The target is an acyl-CoA thioesterase from Burkholderia.

Target sequence: MSFETYHGVVYPAQTDAMGHMTVQYYVAAFDQAMWHLVARLGYNPKWRDERHEGWADVRYEIDFRSELRTGDLFSVVSKVVDAGRSSLKSLHRLVGPDGTVVAELAMTSVYFHLVDRKSIPIPDTIRERVLKASGSNAE

Starting nanobody, numbered sequentially along the chain: QVQLVESGGGLVQAGDSLRLSCAASGRTFSDDVAGWFRQAPGKERERVASISSSGDSTDYADSVKGRFTISRDNAKRTLYLQMNTLKPEDTAVYYCAALGKYSGLYWGQGTQVTVSS

The two are predicted to dock like this:
Amino acid sequence: MSFETYHGVVYPAQTDAMGHMTVQYYVAAFDQAMWHLVARLGYNPKWRDERHEGWADVRYEIDFRSELRTGDLFSVVSKVVDAGRSSLKSLHRLVGPDGTVVAELAMTSVYFHLVDRKSIPIPDTIRERVLKASGSNAE
Amino acid sequence: QVQLVESGGGLVQAGDSLRLSCAASGRTFSDDVAGWFRQAPGKERERVASISSSGDSTDYADSVKGRFTISRDNAKRTLYLQMNTLKPEDTAVYYCAALGKYSGLYWGQGTQVTVSS
């Protein structure tokens, strides 16, 4: 199951001298997408303050395939690939104006207790939605 | 190490019922969220039903709602799918899956269900 997790546009301030979006803004889009993915999976951002629970990104593997230019609209499509006790593996595709995948991120994130500073099990309610997302879209 | 083994598939007539079972071996099934998935030839695998670790919460795909019932017996480490009023479009390989609290996502090998008209 894939989710549309981010939409954006390339601003001039995000480009290099050739008018191409720089790498840091690809990463920023993927970071935004990850927040929306875990929210769709049932994570409440208020739990950071209320429960001291959150996500830590531990590994990024990014393939850059083509450029985005000033004014290009883009989106990110995300899906769950795998999950462990506390880990979530996700795939994020940055999609350009013609539907071309311009970059792809394989991400590993860990559910974490912010005060105890250790990984903790993914909550049951999130694990249920991860399992549901492991099939194709069947509404 | 955890393994899932499905059973109860077969060839049936439209309108018949079948009960699928999924036996979990290994340490703990009672902490896992679990579900049934199916894959028809040439199609992507789709979710059929899911159940919480306690069994208190269930969810169904629209195509099977009202006809199929997921349940579990944690003492026997078994997941069930009661399939009533079977239709030819229910023909698929049915897979059991679980997402362990202390392990990862794991799948069974599948059991064939064929519903003839």

All structures and binding effects here are computed rather than measured, and could be mistaken.

We begin with p.Asp31Asn + p.Ser53Asp + p.Ser57Asn. The binder's Asp31, in CDR1, makes a backbone hydrogen bond to the target's Arg127, while the two CDR2 serines have no lasting contact. Computationally, this variant binds comparably to the starting design, which remains the current lead. Asn31 loses the hydrogen bond, Asn57 stays free, and Asp53 brings a like charge near the target's Asp124. The binder's Lys101 gains a salt bridge to Asp124, but leaves the target's Pro121 and approaches its positive Arg127. Gains and losses probably cancel.

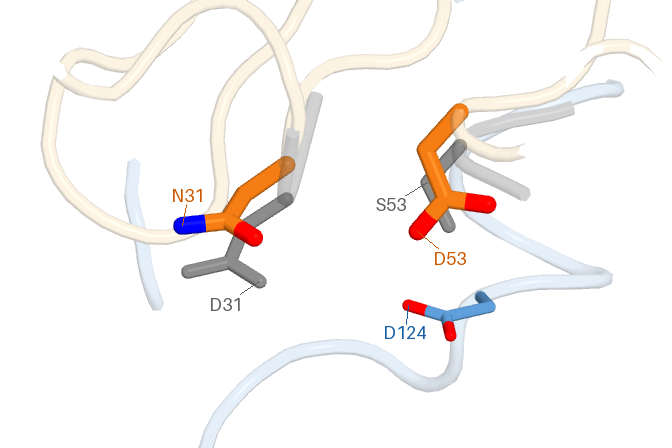
Here p.Asp31Asn and p.Ser53Asp appear near the target's Asp124, with old side chains gray, new ones orange and target residues blue. These views use one predicted model apiece and draw its polar contacts as dashes; the text counts only contacts that most of the models share.

Next is p.Lys101Arg + p.Ser103Asn + p.Leu105Tyr, all in CDR3. Lys101 lies against the target's Pro121 and Arg127, Ser103 has no regular partner, and Leu105 pairs backbone to backbone with the target's Ala83. With these changes, the complex is predicted to be less stable. No reliable pose emerges, so we cannot tell which change is responsible.

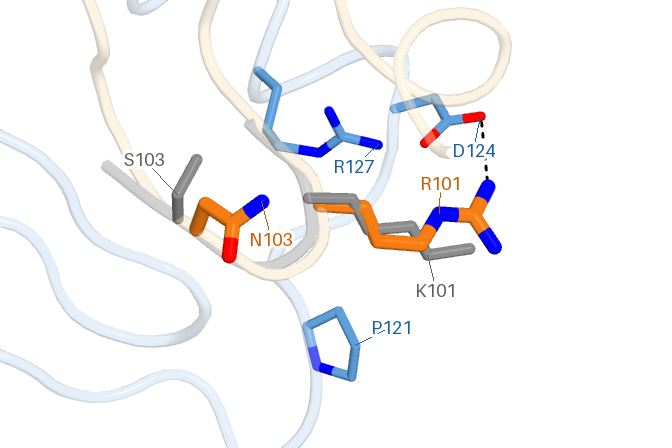
The changes p.Lys101Arg and p.Ser103Asn, with the target's Pro121, Asp124 and Arg127.

The following round makes p.Val33Lys alone. This CDR1 valine rests on the target's helical Glu128 and Leu131. The variant is likely a far poorer binder than the current lead, and the model cannot place it with confidence. Lysine could in principle pair with Glu128, but I suspect a long, charged chain is a poor substitute for a compact hydrophobic group beside Leu131.

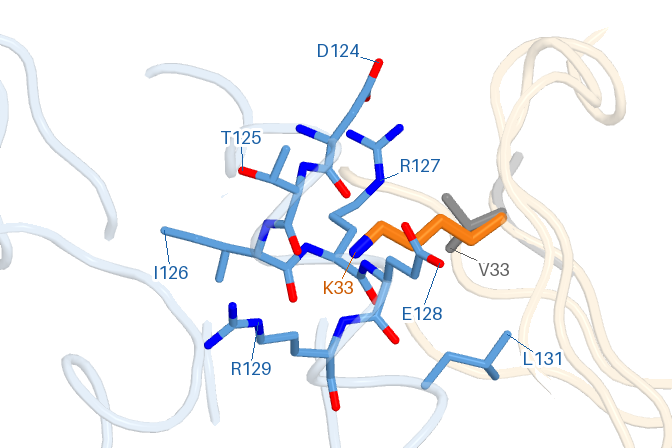
The p.Val33Lys variant laid onto the earlier pose, with target residues including Arg127, Glu128 and Leu131.

In p.Val33Tyr + p.Ala34Ile + p.Asp59Gln, the same valine changes along with Ala34, which grazes the target's Leu131, and CDR2's Asp59, which packs and forms a salt bridge with the target's Lys132. The variant shows greatly reduced predicted binding. Its placement is uncertain, and either crowding near Leu131 or the loss of the charge pair could be to blame.

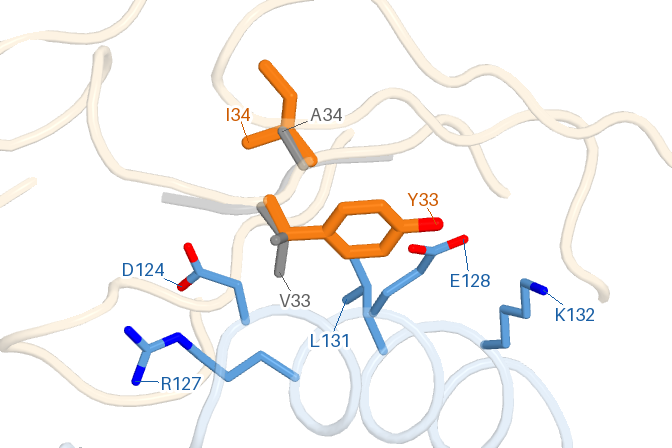
The changes p.Val33Tyr and p.Ala34Ile, with the target's Arg127, Glu128, Leu131 and Lys132.

Consider p.Ser50Asp, at a CDR2 serine that only just reaches the target's Lys132. This change tends to improve binding in the model, and the variant becomes the current lead. Asp50 packs against Lys132, and the binder's Leu99 gains a backbone hydrogen bond to the target's Arg127. A second carboxylate, alongside the binder's Asp59, plausibly suits the lysine's positive charge, although no salt bridge from Asp50 appears in this structure.

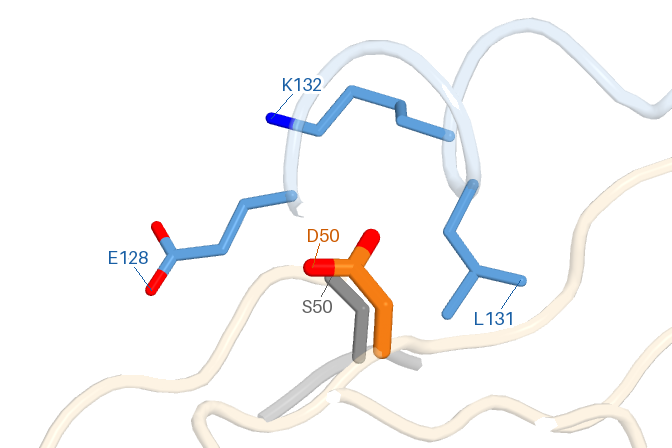
The change p.Ser50Asp, with the target's Glu128, Leu131 and Lys132.

On that background comes p.Asp50Gly + p.Tyr102Phe + p.Leu105Phe. Asp50 contacts the target's Lys132, Tyr102 in CDR3 brushes its Arg85, and Leu105 holds the backbone bond to its Ala83. Computationally, this variant binds much less favorably than the current lead, with no dependable pose. Glycine gives up the acid that has just helped, though the two phenylalanines may also contribute.

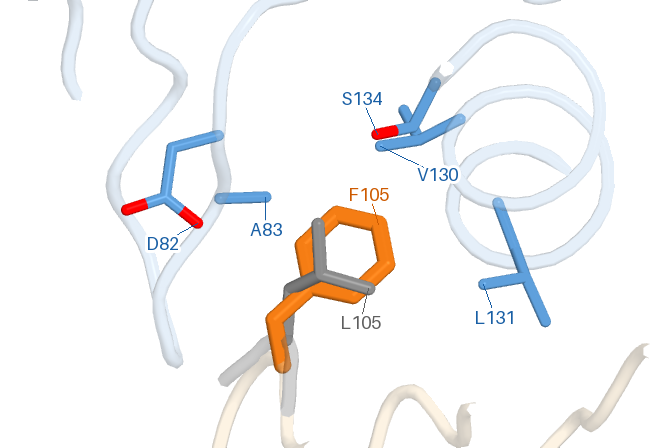
The change p.Leu105Phe, with the target's Asp82, Ala83, Val130, Leu131 and Ser134.

Then we have p.Asp32Arg + p.Val33Gly + p.Leu105His. CDR1's Asp32 lightly touches the target's Arg127, Val33 now lies against Arg127 as well as Glu128 and Leu131, and Leu105 bonds to the target's Ala83. The predicted complex is far less stable, and its geometry is unresolved. Arginine may repel Arg127, and glycine removes the valine's packing surface, but neither effect is separable from that of the histidine.

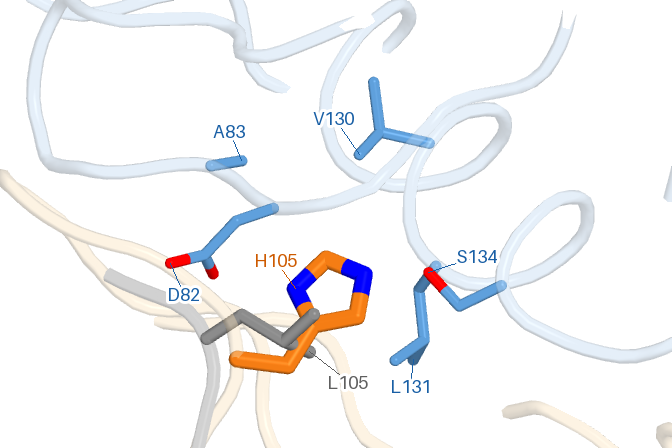
The change p.Leu105His, overlaid on the earlier pose, with the target's Ala83, Val130, Leu131 and Ser134.

The combination p.Val33Trp + p.Gly35Ile + p.Leu99Ala alters Val33 on the target helix, Gly35 at the edge of the target's Leu131, and CDR3's Leu99, which packs against the target's Arg127 and Val130 and makes a backbone bond to Arg127. This is likely a much weaker binder than the current lead. Without a trustworthy pose, I can only suggest that it overfills the space by Leu131 while underfilling that by Val130.

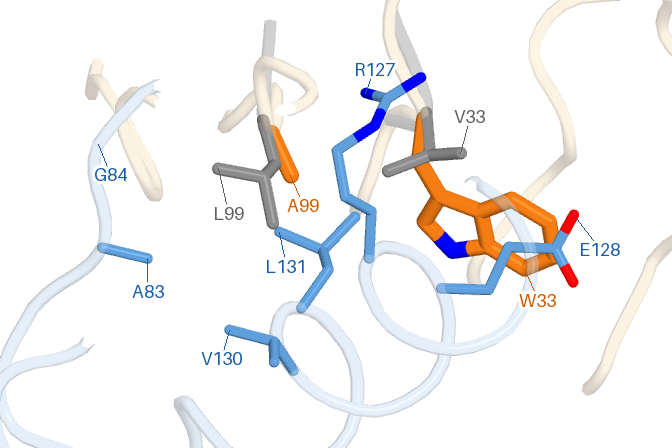
The changes p.Val33Trp and p.Leu99Ala, overlaid on the earlier pose, with the target's Arg127, Glu128, Val130 and Leu131.

Now take p.Asp31Thr + p.Ser53Trp + p.Leu99Phe. Asp31 by now only skims the target's Arg127, Ser53 has no consistent contact, and Leu99 sits on the target's Arg127 and Val130. The variant shows improved predicted binding and takes over as the current lead.

Phe99 keeps the leucine's contacts, including the backbone bond, and extends to the target's Ala83. The binder's Leu105 now packs on Ala83 too, while its Lys101 stops packing on Arg127. Thr31 remains marginal and Trp53 finds no steady partner. Better filling between the target's strand and helix is an attractive explanation, but this round does not isolate the phenylalanine.

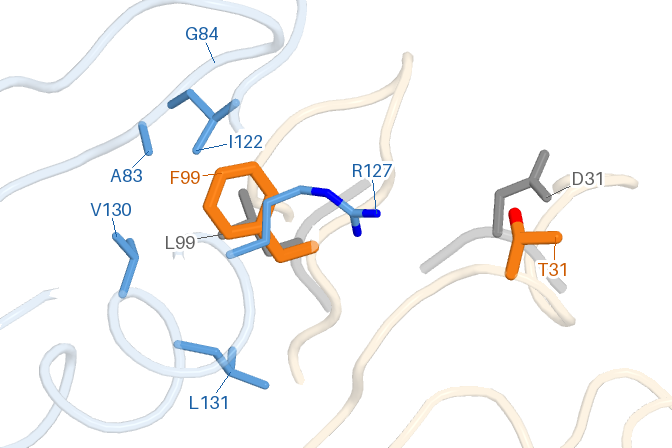
The changes p.Leu99Phe and p.Asp31Thr, with the target's Ala83, Ile122, Arg127 and Val130.

Consider next p.Val33Arg, at the valine resting on the target's Glu128 and Leu131. In the model, it tends to worsen binding severely. Arg33 keeps both contacts and forms a salt bridge to Glu128, but it also approaches the target's positive Lys132, and the pose shifts. As with lysine, the side chain seems too long and charged for this site, and a new salt bridge does not make up for that.

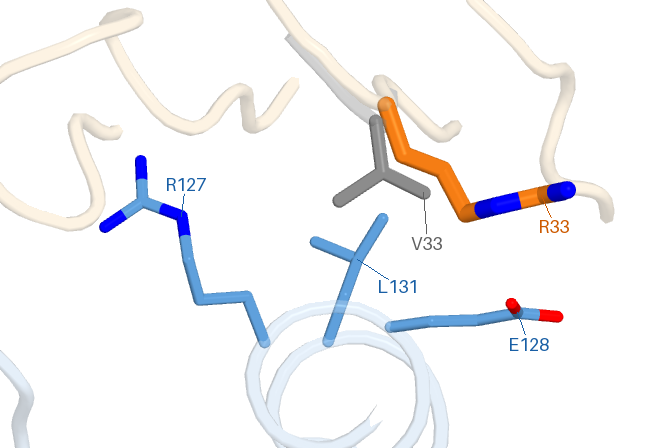
The change p.Val33Arg, with the target's Arg127, Glu128 and Leu131.

With p.Ala34Pro + p.Gly100Ile + p.Gly104Glu we turn to small residues with glancing contacts: Ala34 to the target's Leu131, and CDR3's Gly100 and Gly104 to its Arg127 and its Ala83–Arg85 stretch, respectively. Computationally, the variant binds far less favorably than the current lead. It docks differently, with Pro34 and Glu104 lacking stable contacts and Ile100 still just brushing Arg127. All three changes restrict backbone freedom, which may reshape the loops.

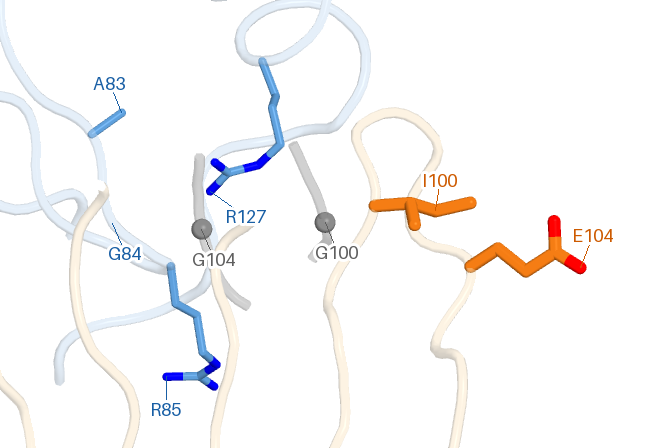
The changes p.Gly100Ile and p.Gly104Glu, with the target's Ala83, Gly84, Arg85 and Arg127.

Another round brings p.Thr31Trp + p.Ala98Ile + p.Lys101Tyr. Thr31 grazes the target's Arg127, CDR3's Ala98 grazes its Leu131, and Lys101 leans on its Pro121. If the binder acquires these changes, the complex is expected to be much less stable. No convincing pose is found, and the contacts do not single out a cause.

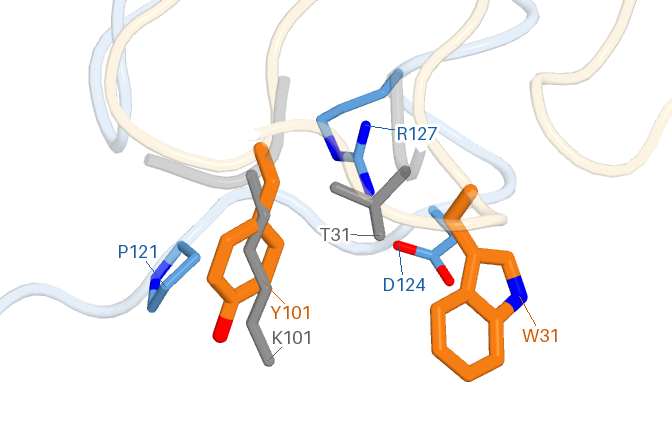
The changes p.Lys101Tyr and p.Thr31Trp, overlaid on the earlier pose, with the target's Pro121, Asp124 and Arg127.

We then try p.Val33Thr + p.Asp50Asn + p.Phe99Tyr. In the current lead, Val33 packs against the target's Glu128 and Leu131, Asp50 has a salt bridge to its Lys132, and Phe99 spans its Ala83, Arg127 and Val130. The variant is likely on par with the current lead, which stays in place.

Thr33 preserves the valine's contacts, and Asn50 packs on Lys132 without the salt bridge. Tyr99 retains the ring's packing, trading the backbone bond to Arg127 for a hydrogen bond to the backbone of the target's Gly84. Each replacement roughly conserves shape, which probably explains the tolerance, though a gain could be masking a loss.

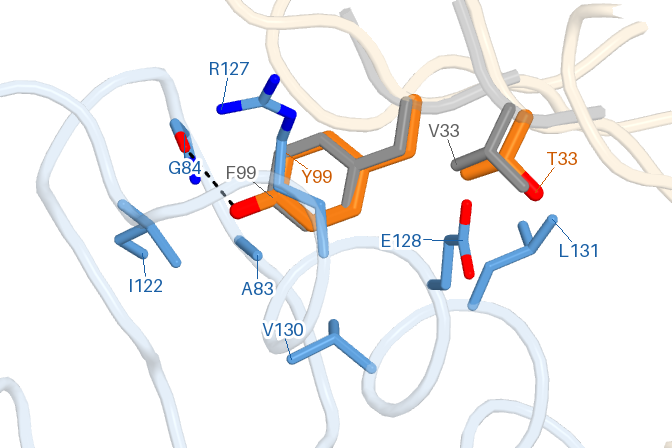
The changes p.Phe99Tyr and p.Val33Thr, with the target's Ala83, Gly84, Arg127, Glu128, Val130 and Leu131.

In p.Ala34Asp + p.Lys101Gln + p.Leu105His, Ala34 starts out bordering the target's Leu131, Lys101 lies on its Pro121, and Leu105 both bonds to and packs against its Ala83. The variant shows sharply reduced predicted binding and cannot be positioned reliably. More polar groups beside Leu131 and Ala83 may be costly, though the individual effects are unknown.

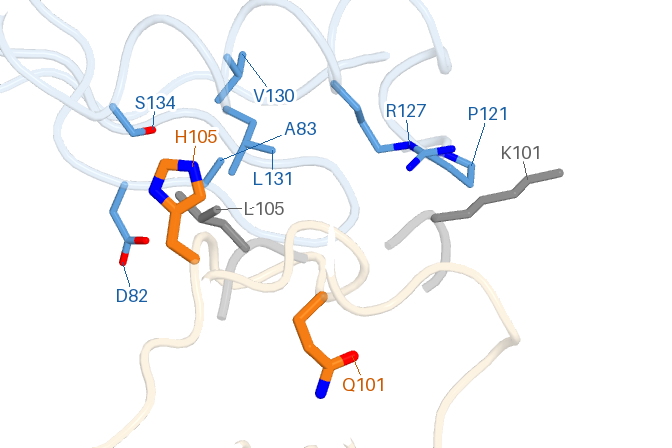
The changes p.Leu105His and p.Lys101Gln, overlaid on the earlier pose, with the target's Ala83, Pro121, Arg127 and Val130.

Consider p.Asp50Val + p.Ala97Trp + p.Leu105Arg. Asp50 pairs with the target's Lys132, CDR3's Ala97 makes slight contact with its Leu131, and Leu105 sits against its Ala83. Together these tend to weaken modelled binding drastically, leaving no credible pose. A lost salt bridge, a bulky ring in a small space and a charge at a nonpolar contact are all possible causes.

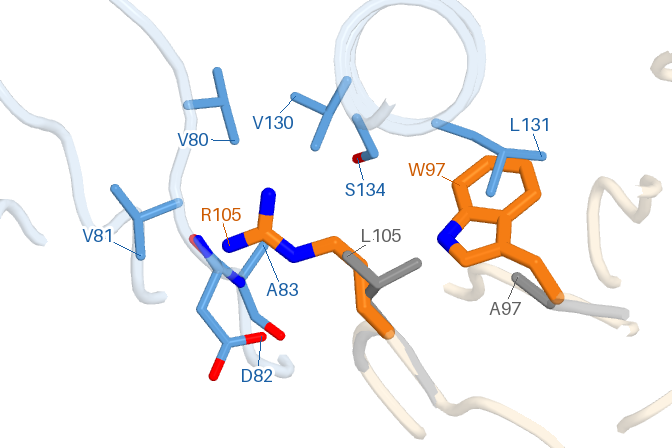
The changes p.Leu105Arg and p.Ala97Trp, overlaid on the earlier pose, with the target's Ala83, Val130, Leu131 and Ser134.

Now p.Gly104Glu returns by itself, at the glycine skirting the target's Ala83, Gly84 and Arg85. Computationally, the variant binds far less favorably than the current lead, and no pose is well supported. This change alone could therefore account for the earlier triple's outcome. Despite the nearby Arg85, the loop probably needs glycine's small size or backbone flexibility more than an acid.

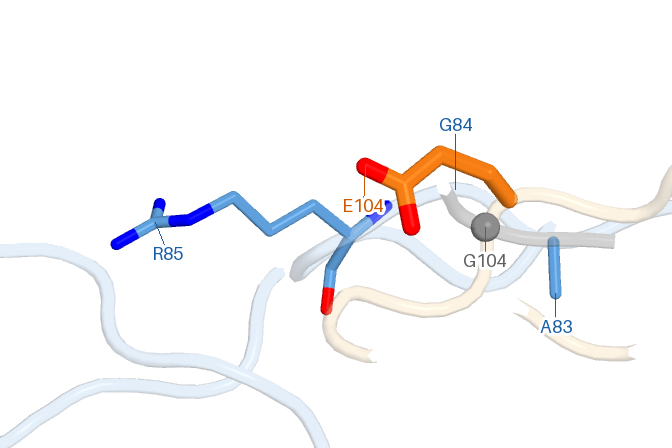
The change p.Gly104Glu, overlaid on the earlier pose, with the target's Ala83, Gly84 and Arg85.

The change p.Gly35Ile is also made alone, at the CDR1 glycine that just meets the target's Leu131. The complex is predicted to be far less stable, again without a settled pose. I infer that the missing side chain leaves room for Leu131, and that isoleucine takes that room away.

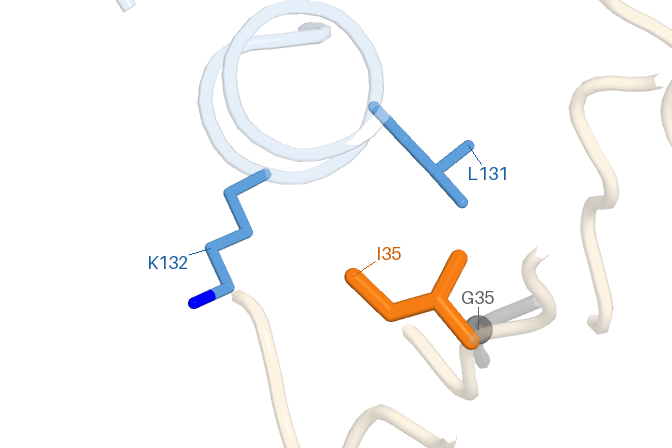
The change p.Gly35Ile, with the target's Leu131 and Lys132.

The best design overall carries p.Asp31Thr + p.Ser50Asp + p.Ser53Trp + p.Leu99Phe. It is predicted to bind far better than the starting nanobody, although confidence in its interface is only moderate.

Final sequence: QVQLVESGGGLVQAGDSLRLSCAASGRTFSTDVAGWFRQAPGKERERVADISWSGDSTDYADSVKGRFTISRDNAKRTLYLQMNTLKPEDTAVYYCAAFGKYSGLYWGQGTQVTVSS

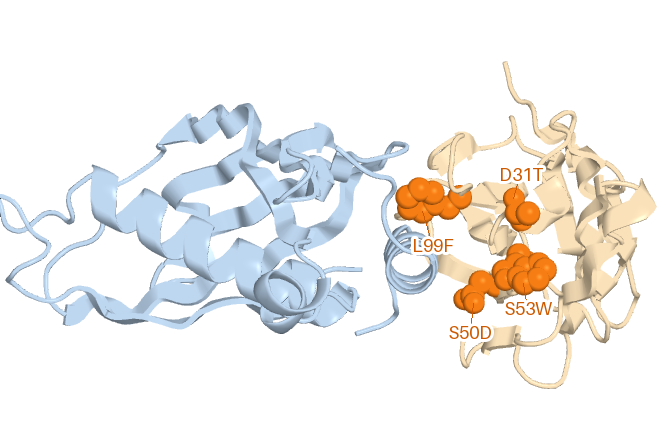
The whole final complex, with the target pale blue, the binder pale orange and side chains that differ from the start as orange spheres.

The predictions favor a binder that fits closely around the target helix from Arg127 to Ser134. Near the target's Leu131, they favor a compact, branched residue at binder position 33, valine or perhaps threonine, and glycine at 35. The target's Lys132 is best met by Asp50 and Asp59, although Asn50 is tolerated in combination.

At binder position 99, they favor an aromatic ring across the target's Ala83, Arg127 and Val130, with Gly104 and Leu105 beside Ala83 and Lys101 on Pro121. The evidence for positions 59, 99, 101 and 105 comes only from combined changes. The binder's framework, never varied here, completes the interface: Phe37 and Trp107 pack around the target's Ser134, Glu44 and Arg45 engage its Ser136, and Arg47 lies against its Lys132 despite the like charge.

The predictions argue against long, positive side chains at binder position 33 and against filling the glycine sites at 35 and 104. A residue that makes little contact is not necessarily free to change, and a new salt bridge is unlikely to help if it disturbs the fit.